Q: The target is a peptidoglycan-binding protein from Gammaproteobacteria.

Target sequence: MVGRKTREALAQAKQAPLVSEATHADNAFFTDLRGRMPGATDAQVAHTLLAAKAEGINGPQQIQAVTVQDGVAFVAGTTPGFRARVDLEQAPTLQESTRQVDQHNQQREQGLQQQNLQQDPAQGRGGMAP

Starting binder: SRLERIMLIALIMFNPGDPDGVGEVFGYLLSASELDAARRAARKVLRAEVPDGARRRRATRVFTRALDRLEAEYARQ

Computed backbone of the complex, before any changes:
């Protein structure tokens, strides 16, 4: 069953720009990544961007290295253990990868909101202790 | 060569705090028939690219362990 939050997410995705467009929140990250992958299509770069974000690599300052060999992109983050491996031949369209990036970003935002509620569930009540 | 390029990629991707990244590169790019040549390429690239010392010794251990694990994995197939 499609609920209110699902309808709102779909409407937001229909209005959202592609990651390759300057108005997208991840466009700076996309542009940096494209510069590290000169033979890759925009669809392949967006696919790599999604895989990097899924592994906790959320911007250019968090990339140690990006290399491409035999149709595979390897992304190493500056934080140990944060790595992405991407089969570039399996990249979906730029539109589909953008949709998935937007969904990832929304899920990450929702997770941060839930964490904030758990850390300070009584923000409106002040110093009530457990 | 391609094998030497793969070793350069693994070295670029190498993080001492996350040595498993080397094994990921090798597992995706090397076949079972290439492992003997890959070991020779690894020694050559590490001697050429990493100054003698603790960093080279650590990289050598990490690369060797990754190749040993991959060889064992292929033997189980």
């Amino acid at each position: 069953m499609v609920g209110r939050k699902t309808r709102e997410a779909l409407a937001q995705a229909k209005q959202a720009p592609l990651v390759s467009e300057a108005t997208h929140a991840d466009n700076a990250f996309f542009t940096d990544l494209r510069g590290r992958m000169p033979g890759a299509t925009d669809a392949q770069v967006a696919h790599t961007l999604l895989a990097a974000k899924a592994e906790g690599i959320n911007g250019p300052q968090q990339i140690q290295a990006v290399t491409v060999q035999d149709g595979v992109a390897f992304v190493a983050g500056t934080t140990p253990g944060f790595r992405a491996r991407v089969d570039l031949e399996q990249a979906p369209t730029l539109q589909e990868s953008t949709r998935q990036v937007d969904q990832h970003n929304q899920q990450r935002e929702q997770g941060l909101q839930q964490q904030n509620l758990q850390q300070d569930p009584a923000q409106g009540r002040g110093g009530m202790a457990p | 060569s391609r094998l030497e390029r793969i070793m350069l990629i693994a070295l670029i991707m190498f993080n001492p705090g996350d040595p498993d990244g080397v094994g990921e590169v090798f597992g995706y790019l090397l076949s079972a028939s290439e492992l003997d040549a890959a070991r020779r390429a690894a020694r050559k690239v590490l001697r050429a690219e990493v100054p003698d010392g603790a960093r080279r010794r650590r990289a050598t251990r990490v690369f060797t362990r990754a190749l040993d694990r991959l060889e064992a994995e292929y033997a189980r197939q």

A: All structures and outcomes here are computed predictions, plausible but unconfirmed by measurement.

Q: What's the verdict on the binder replacement M13F?

A: Favourable: predicted binding improves, and this becomes the parent. In helix 1, M13 lies against the target's strand residues F74, V75 and A76. F13 keeps those neighbours and also reaches target R83, so a broad ring probably covers this patch better. Elsewhere, binder L29 trades target D70 for V72, and binder I12 loses a backbone hydrogen bond to target Q64.

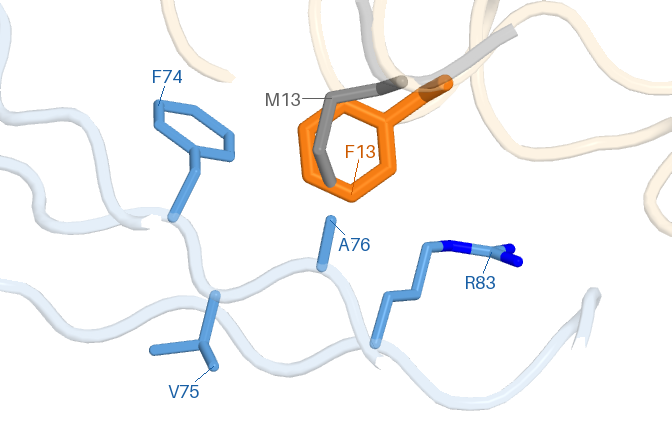
M13F beside target F74, V75, A76 and R83, with the old side chain gray, the new one orange and target residues blue. Dashes in these pictures mark polar contacts in a single prediction; the text goes by what most predictions agree on, which may be fewer bonds.

Q: Is I6V with F13W and Y28F an upgrade over the parent?

A: No, it's a large predicted downgrade, with no reliable placement on the target. In the parent, I6 only grazes the target, while Y28 hydrogen-bonds to target R85. Losing that hydroxyl or crowding the F13 site with tryptophan could each be responsible.

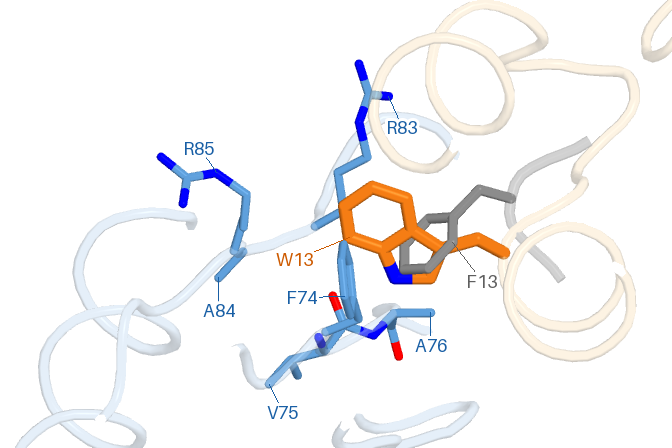
F13W with target F74, V75, A76 and R83.

Q: Is binding enhanced by I12L, D20N and L29I?

A: No, it's predicted to be greatly diminished, and the pose is uncertain. I12 rests on target A65, L29 meets target Q69, V72 and F74, and D20 brushes target R83. Altered branching may spoil the packing, though the lost charge could also matter.

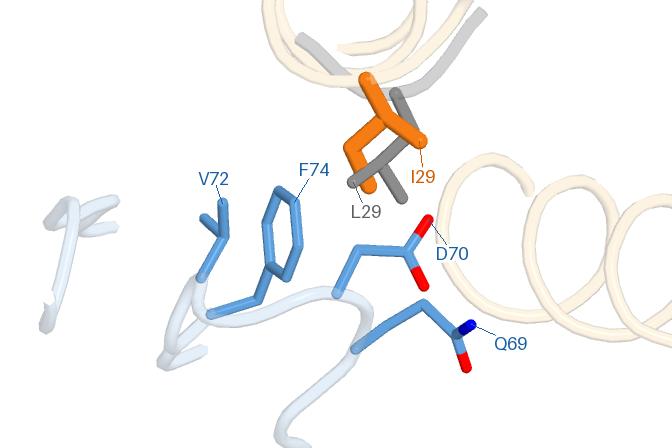
L29I with target Q69, D70, V72 and F74.

Q: What's the verdict on P16I?

A: Favourable, with better predicted binding, so I16 is carried forward. P16, at the end of helix 1, has no lasting target contact, whereas isoleucine settles against target Q64. That gain, or removing proline's backbone constraint, may outweigh the packing lost between binder F13, N15 and D18 and target V75, P80 and G81, respectively.

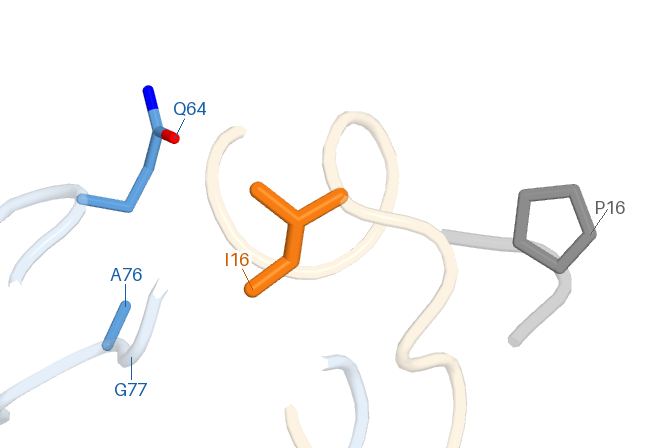
P16I with target Q64, A76 and G77.

Q: Is R5A with D20G and Y28R an upgrade?

A: Yes, it's a predicted upgrade, and all three join the parent. In helix 2, R28 keeps tyrosine's packing against target V72, F74 and R85. It loses the hydrogen bond to R85 and brings a like charge near it, but gains a salt bridge to target D87. A5 gives up a hydrogen bond to target Q69, and position 20 still only skims target R83. The new bridge is a plausible cause, though this round doesn't isolate it.

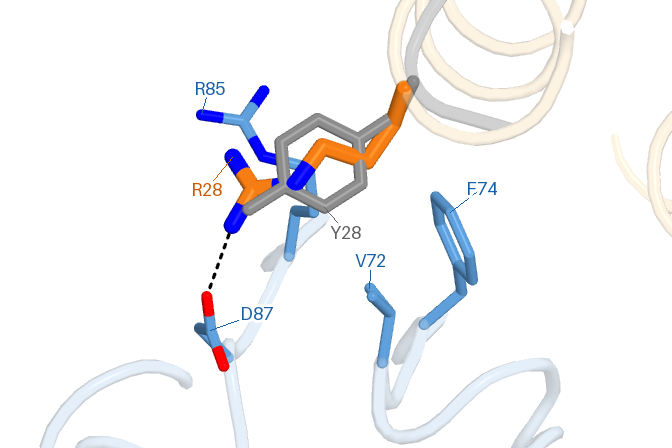
Y28R with target V72, F74, R85 and D87.

Q: Does G17M enhance binding?

A: No, modelled binding is sharply diminished, with no dependable pose. G17 sits in the loop after helix 1 and hardly meets target P80, so contacts explain little. The turn may need a backbone shape that glycine adopts easily.

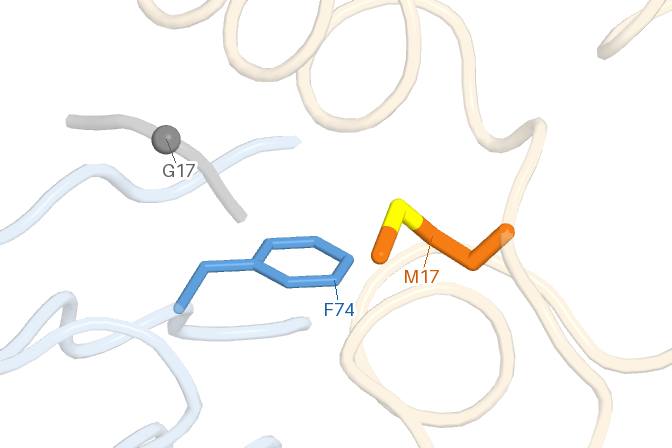
G17M overlaid on the parent's pose, with target F74.

Q: What's the verdict on I9V, G17P and E24K?

A: Unfavourable, with far weaker predicted binding and no convincing complex. Valine shortens I9, which lies against target T67 and Q69, and proline constrains the loop. Lysine reverses the charge that lets E24 pair with target R85. Any of these could contribute.

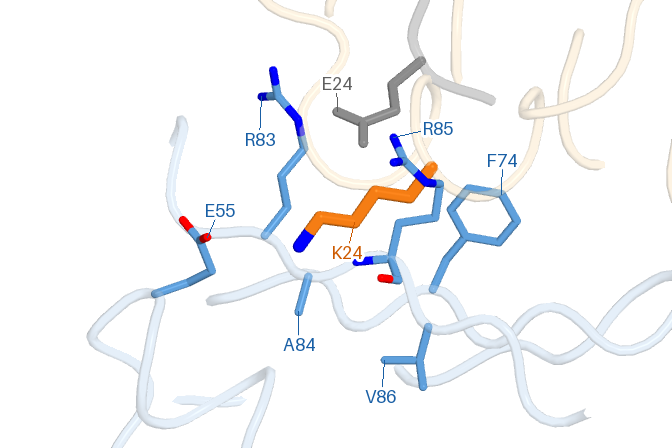
E24K overlaid on the parent's pose, with target F74, R83 and R85.

Q: Do R2H, G17N and V25F make an upgrade?

A: No, a steep predicted downgrade, leaving the binder's placement unclear. Histidine probably cannot maintain R2's salt bridge to target D70, and phenylalanine may be too large where V25 meets target F74. The loop also loses its glycine again.

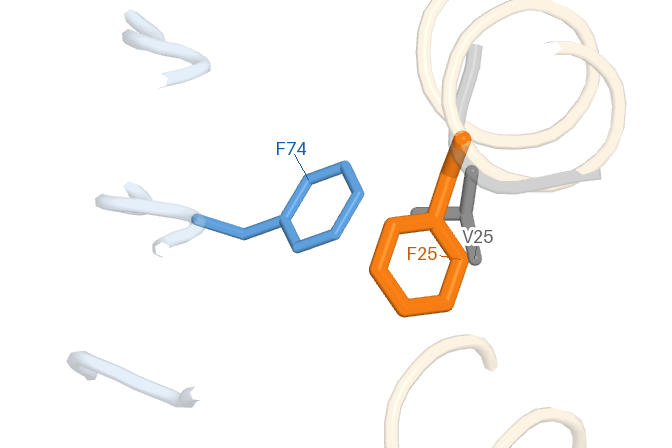
V25F overlaid on the parent's pose, with target F74.

Q: Is binding enhanced by F13A?

A: No, computed binding falls drastically, and no trustworthy pose emerges. Alanine removes the ring that spans target F74, A76 and R83. As the only replacement this round, it suggests that F13 is an anchor.

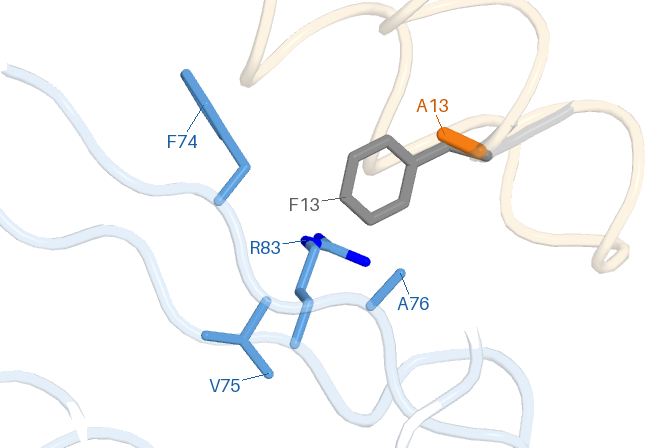
F13A overlaid on the parent's pose, with target F74, V75, A76 and R83.

Q: What's the verdict on F13Q, E24N and V25T?

A: Unfavourable: expected binding is much weaker, and the pose is unresolved. F13 and V25 both touch target F74, whose ring probably suits polar neighbours less well. Asparagine also removes the charge behind E24's salt bridge to target R85.

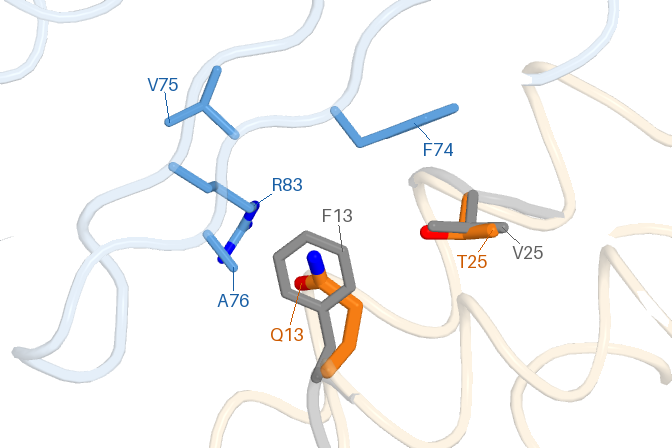
F13Q and V25T overlaid on the parent's pose, with target F74, V75, A76 and R83.

Q: Is A5Q with I9N and F13M an upgrade?

A: No, it's a major predicted downgrade, without a settled pose. A5 only brushes target Q69, while asparagine puts a polar group where I9 leans on target T67 and Q69. Methionine undoes the earlier gain at 13, but the starting design docks with it, so it probably isn't the whole explanation.

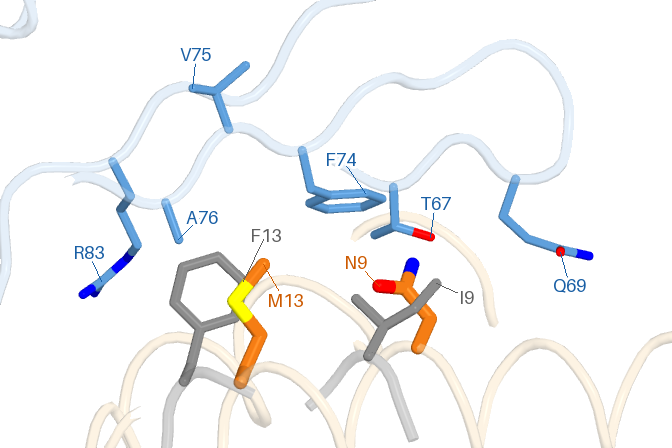
F13M and I9N with target T67, Q69, F74, A76 and R83.

Q: Does D18E enhance binding?

A: No, predicted binding is severely diminished, with no reliable docking. From the loop, D18 touches target P80, hydrogen-bonds to the backbone of target G81 and forms a salt bridge with target R83. Glutamate keeps the charge but adds a carbon, suggesting that exact reach matters.

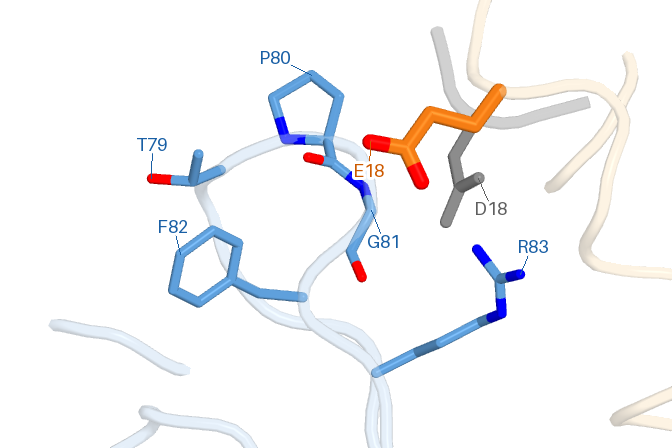
D18E overlaid on the parent's pose, with target P80, G81 and R83.

Q: What's the verdict on I9L, D18G and R28K?

A: Unfavourable, with far poorer modelled binding and an uncertain arrangement. Glycine removes the side chain that ties D18 to target G81 and R83. Leucine changes the shape facing target T67 and Q69, and lysine may not reproduce R28's packing and bridge to target D87. Their effects can't be separated.

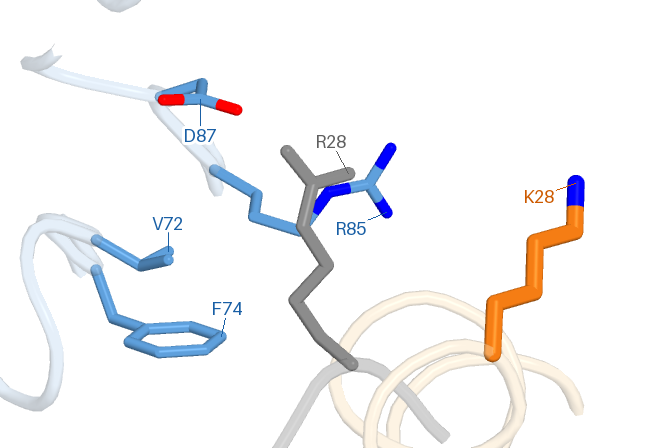
R28K overlaid on the parent's pose, with target V72, F74, R85 and D87.

Q: Is D18Q an upgrade?

A: No, it's a large predicted downgrade, with no clear pose. Glutamine is longer than aspartate and lacks the charge to pair with target R83. Together with D18E, this points to a need for a short acid.

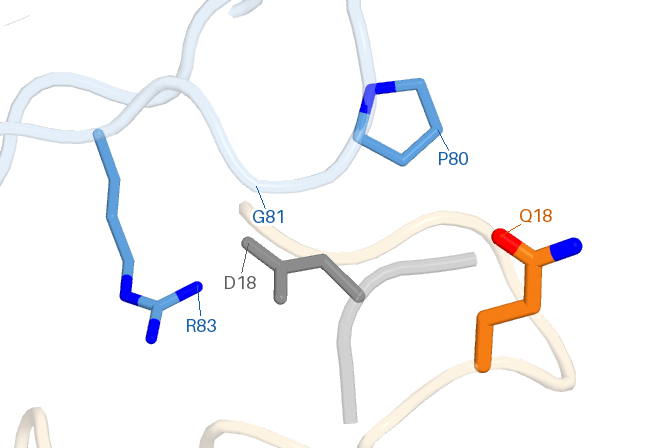
D18Q overlaid on the parent's pose, with target P80, G81 and R83.

Q: Is binding enhanced by G20Y?

A: No, it's predicted to drop steeply, and the binder can't be placed reliably. G20, early in helix 2, scarcely reaches target R83, so lost contacts don't explain this. A bulky ring might disturb the neighbouring loop.

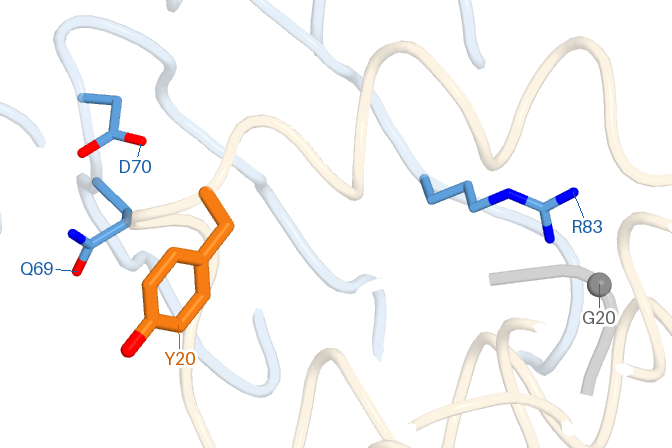
G20Y overlaid on the parent's pose, with target Q69, D70 and R83.

Q: What's the verdict on G20E, G23A and E24D?

A: Favourable: predicted binding improves, and all three are kept. D24 retains the salt bridge to target R85 and now nestles against that residue too. E20 only grazes target R83, and position 23 has no steady target contact before or after. The shorter acid may fit better, or replacing glycines may steady helix 2.

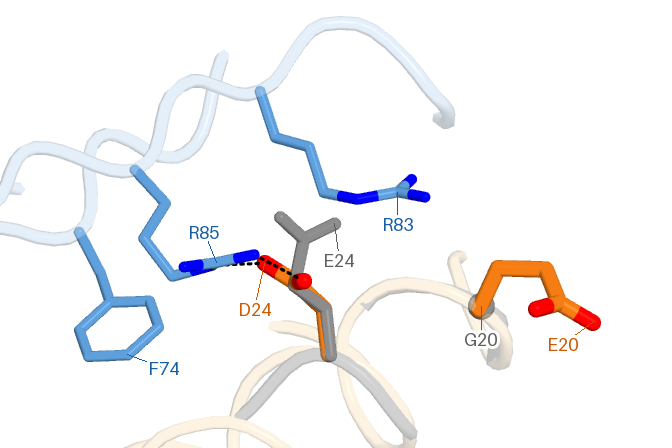
E24D and G20E with target F74, R83 and R85.

Q: Which design is best overall?

A: The one carrying R5A, M13F, P16I, D20E, G23A, E24D and Y28R relative to the start. It is predicted to bind far better, with a confidently modelled interface.

Its sequence: SRLEAIMLIALIFFNIGDPEGVADVFGRLLSASELDAARRAARKVLRAEVPDGARRRRATRVFTRALDRLEAEYARQ

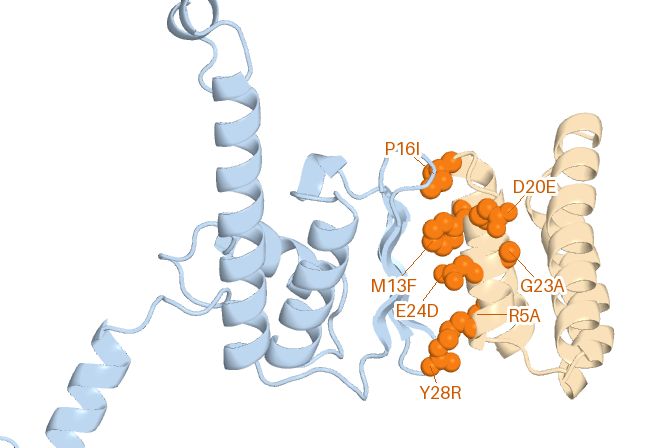
The final complex, with the target pale blue, the binder pale orange and side chains that differ from the start as orange spheres.

Q: What does this target want from a binder?

A: The predictions favour hydrophobic cover for the target's strands around F74. Binder F13 has the most direct support, with I9, V25 and L29 packing alongside it. Binder I12 and I16 extend that cover to target A65 and Q64.

Around this patch, they favour complementary charges: binder D18 against target R83 and the G81 backbone, an acid at binder 24 against target R85, and binder R2 and R28 against target D70 and D87, respectively.

In the binder, they argue against trimming F13 to alanine, lengthening D18 even with its charge intact, replacing G17 or putting tyrosine at 20. Polar replacements at 9, 13 and 25 and loss of the acid at 24 also look risky, though that evidence comes only from combined changes.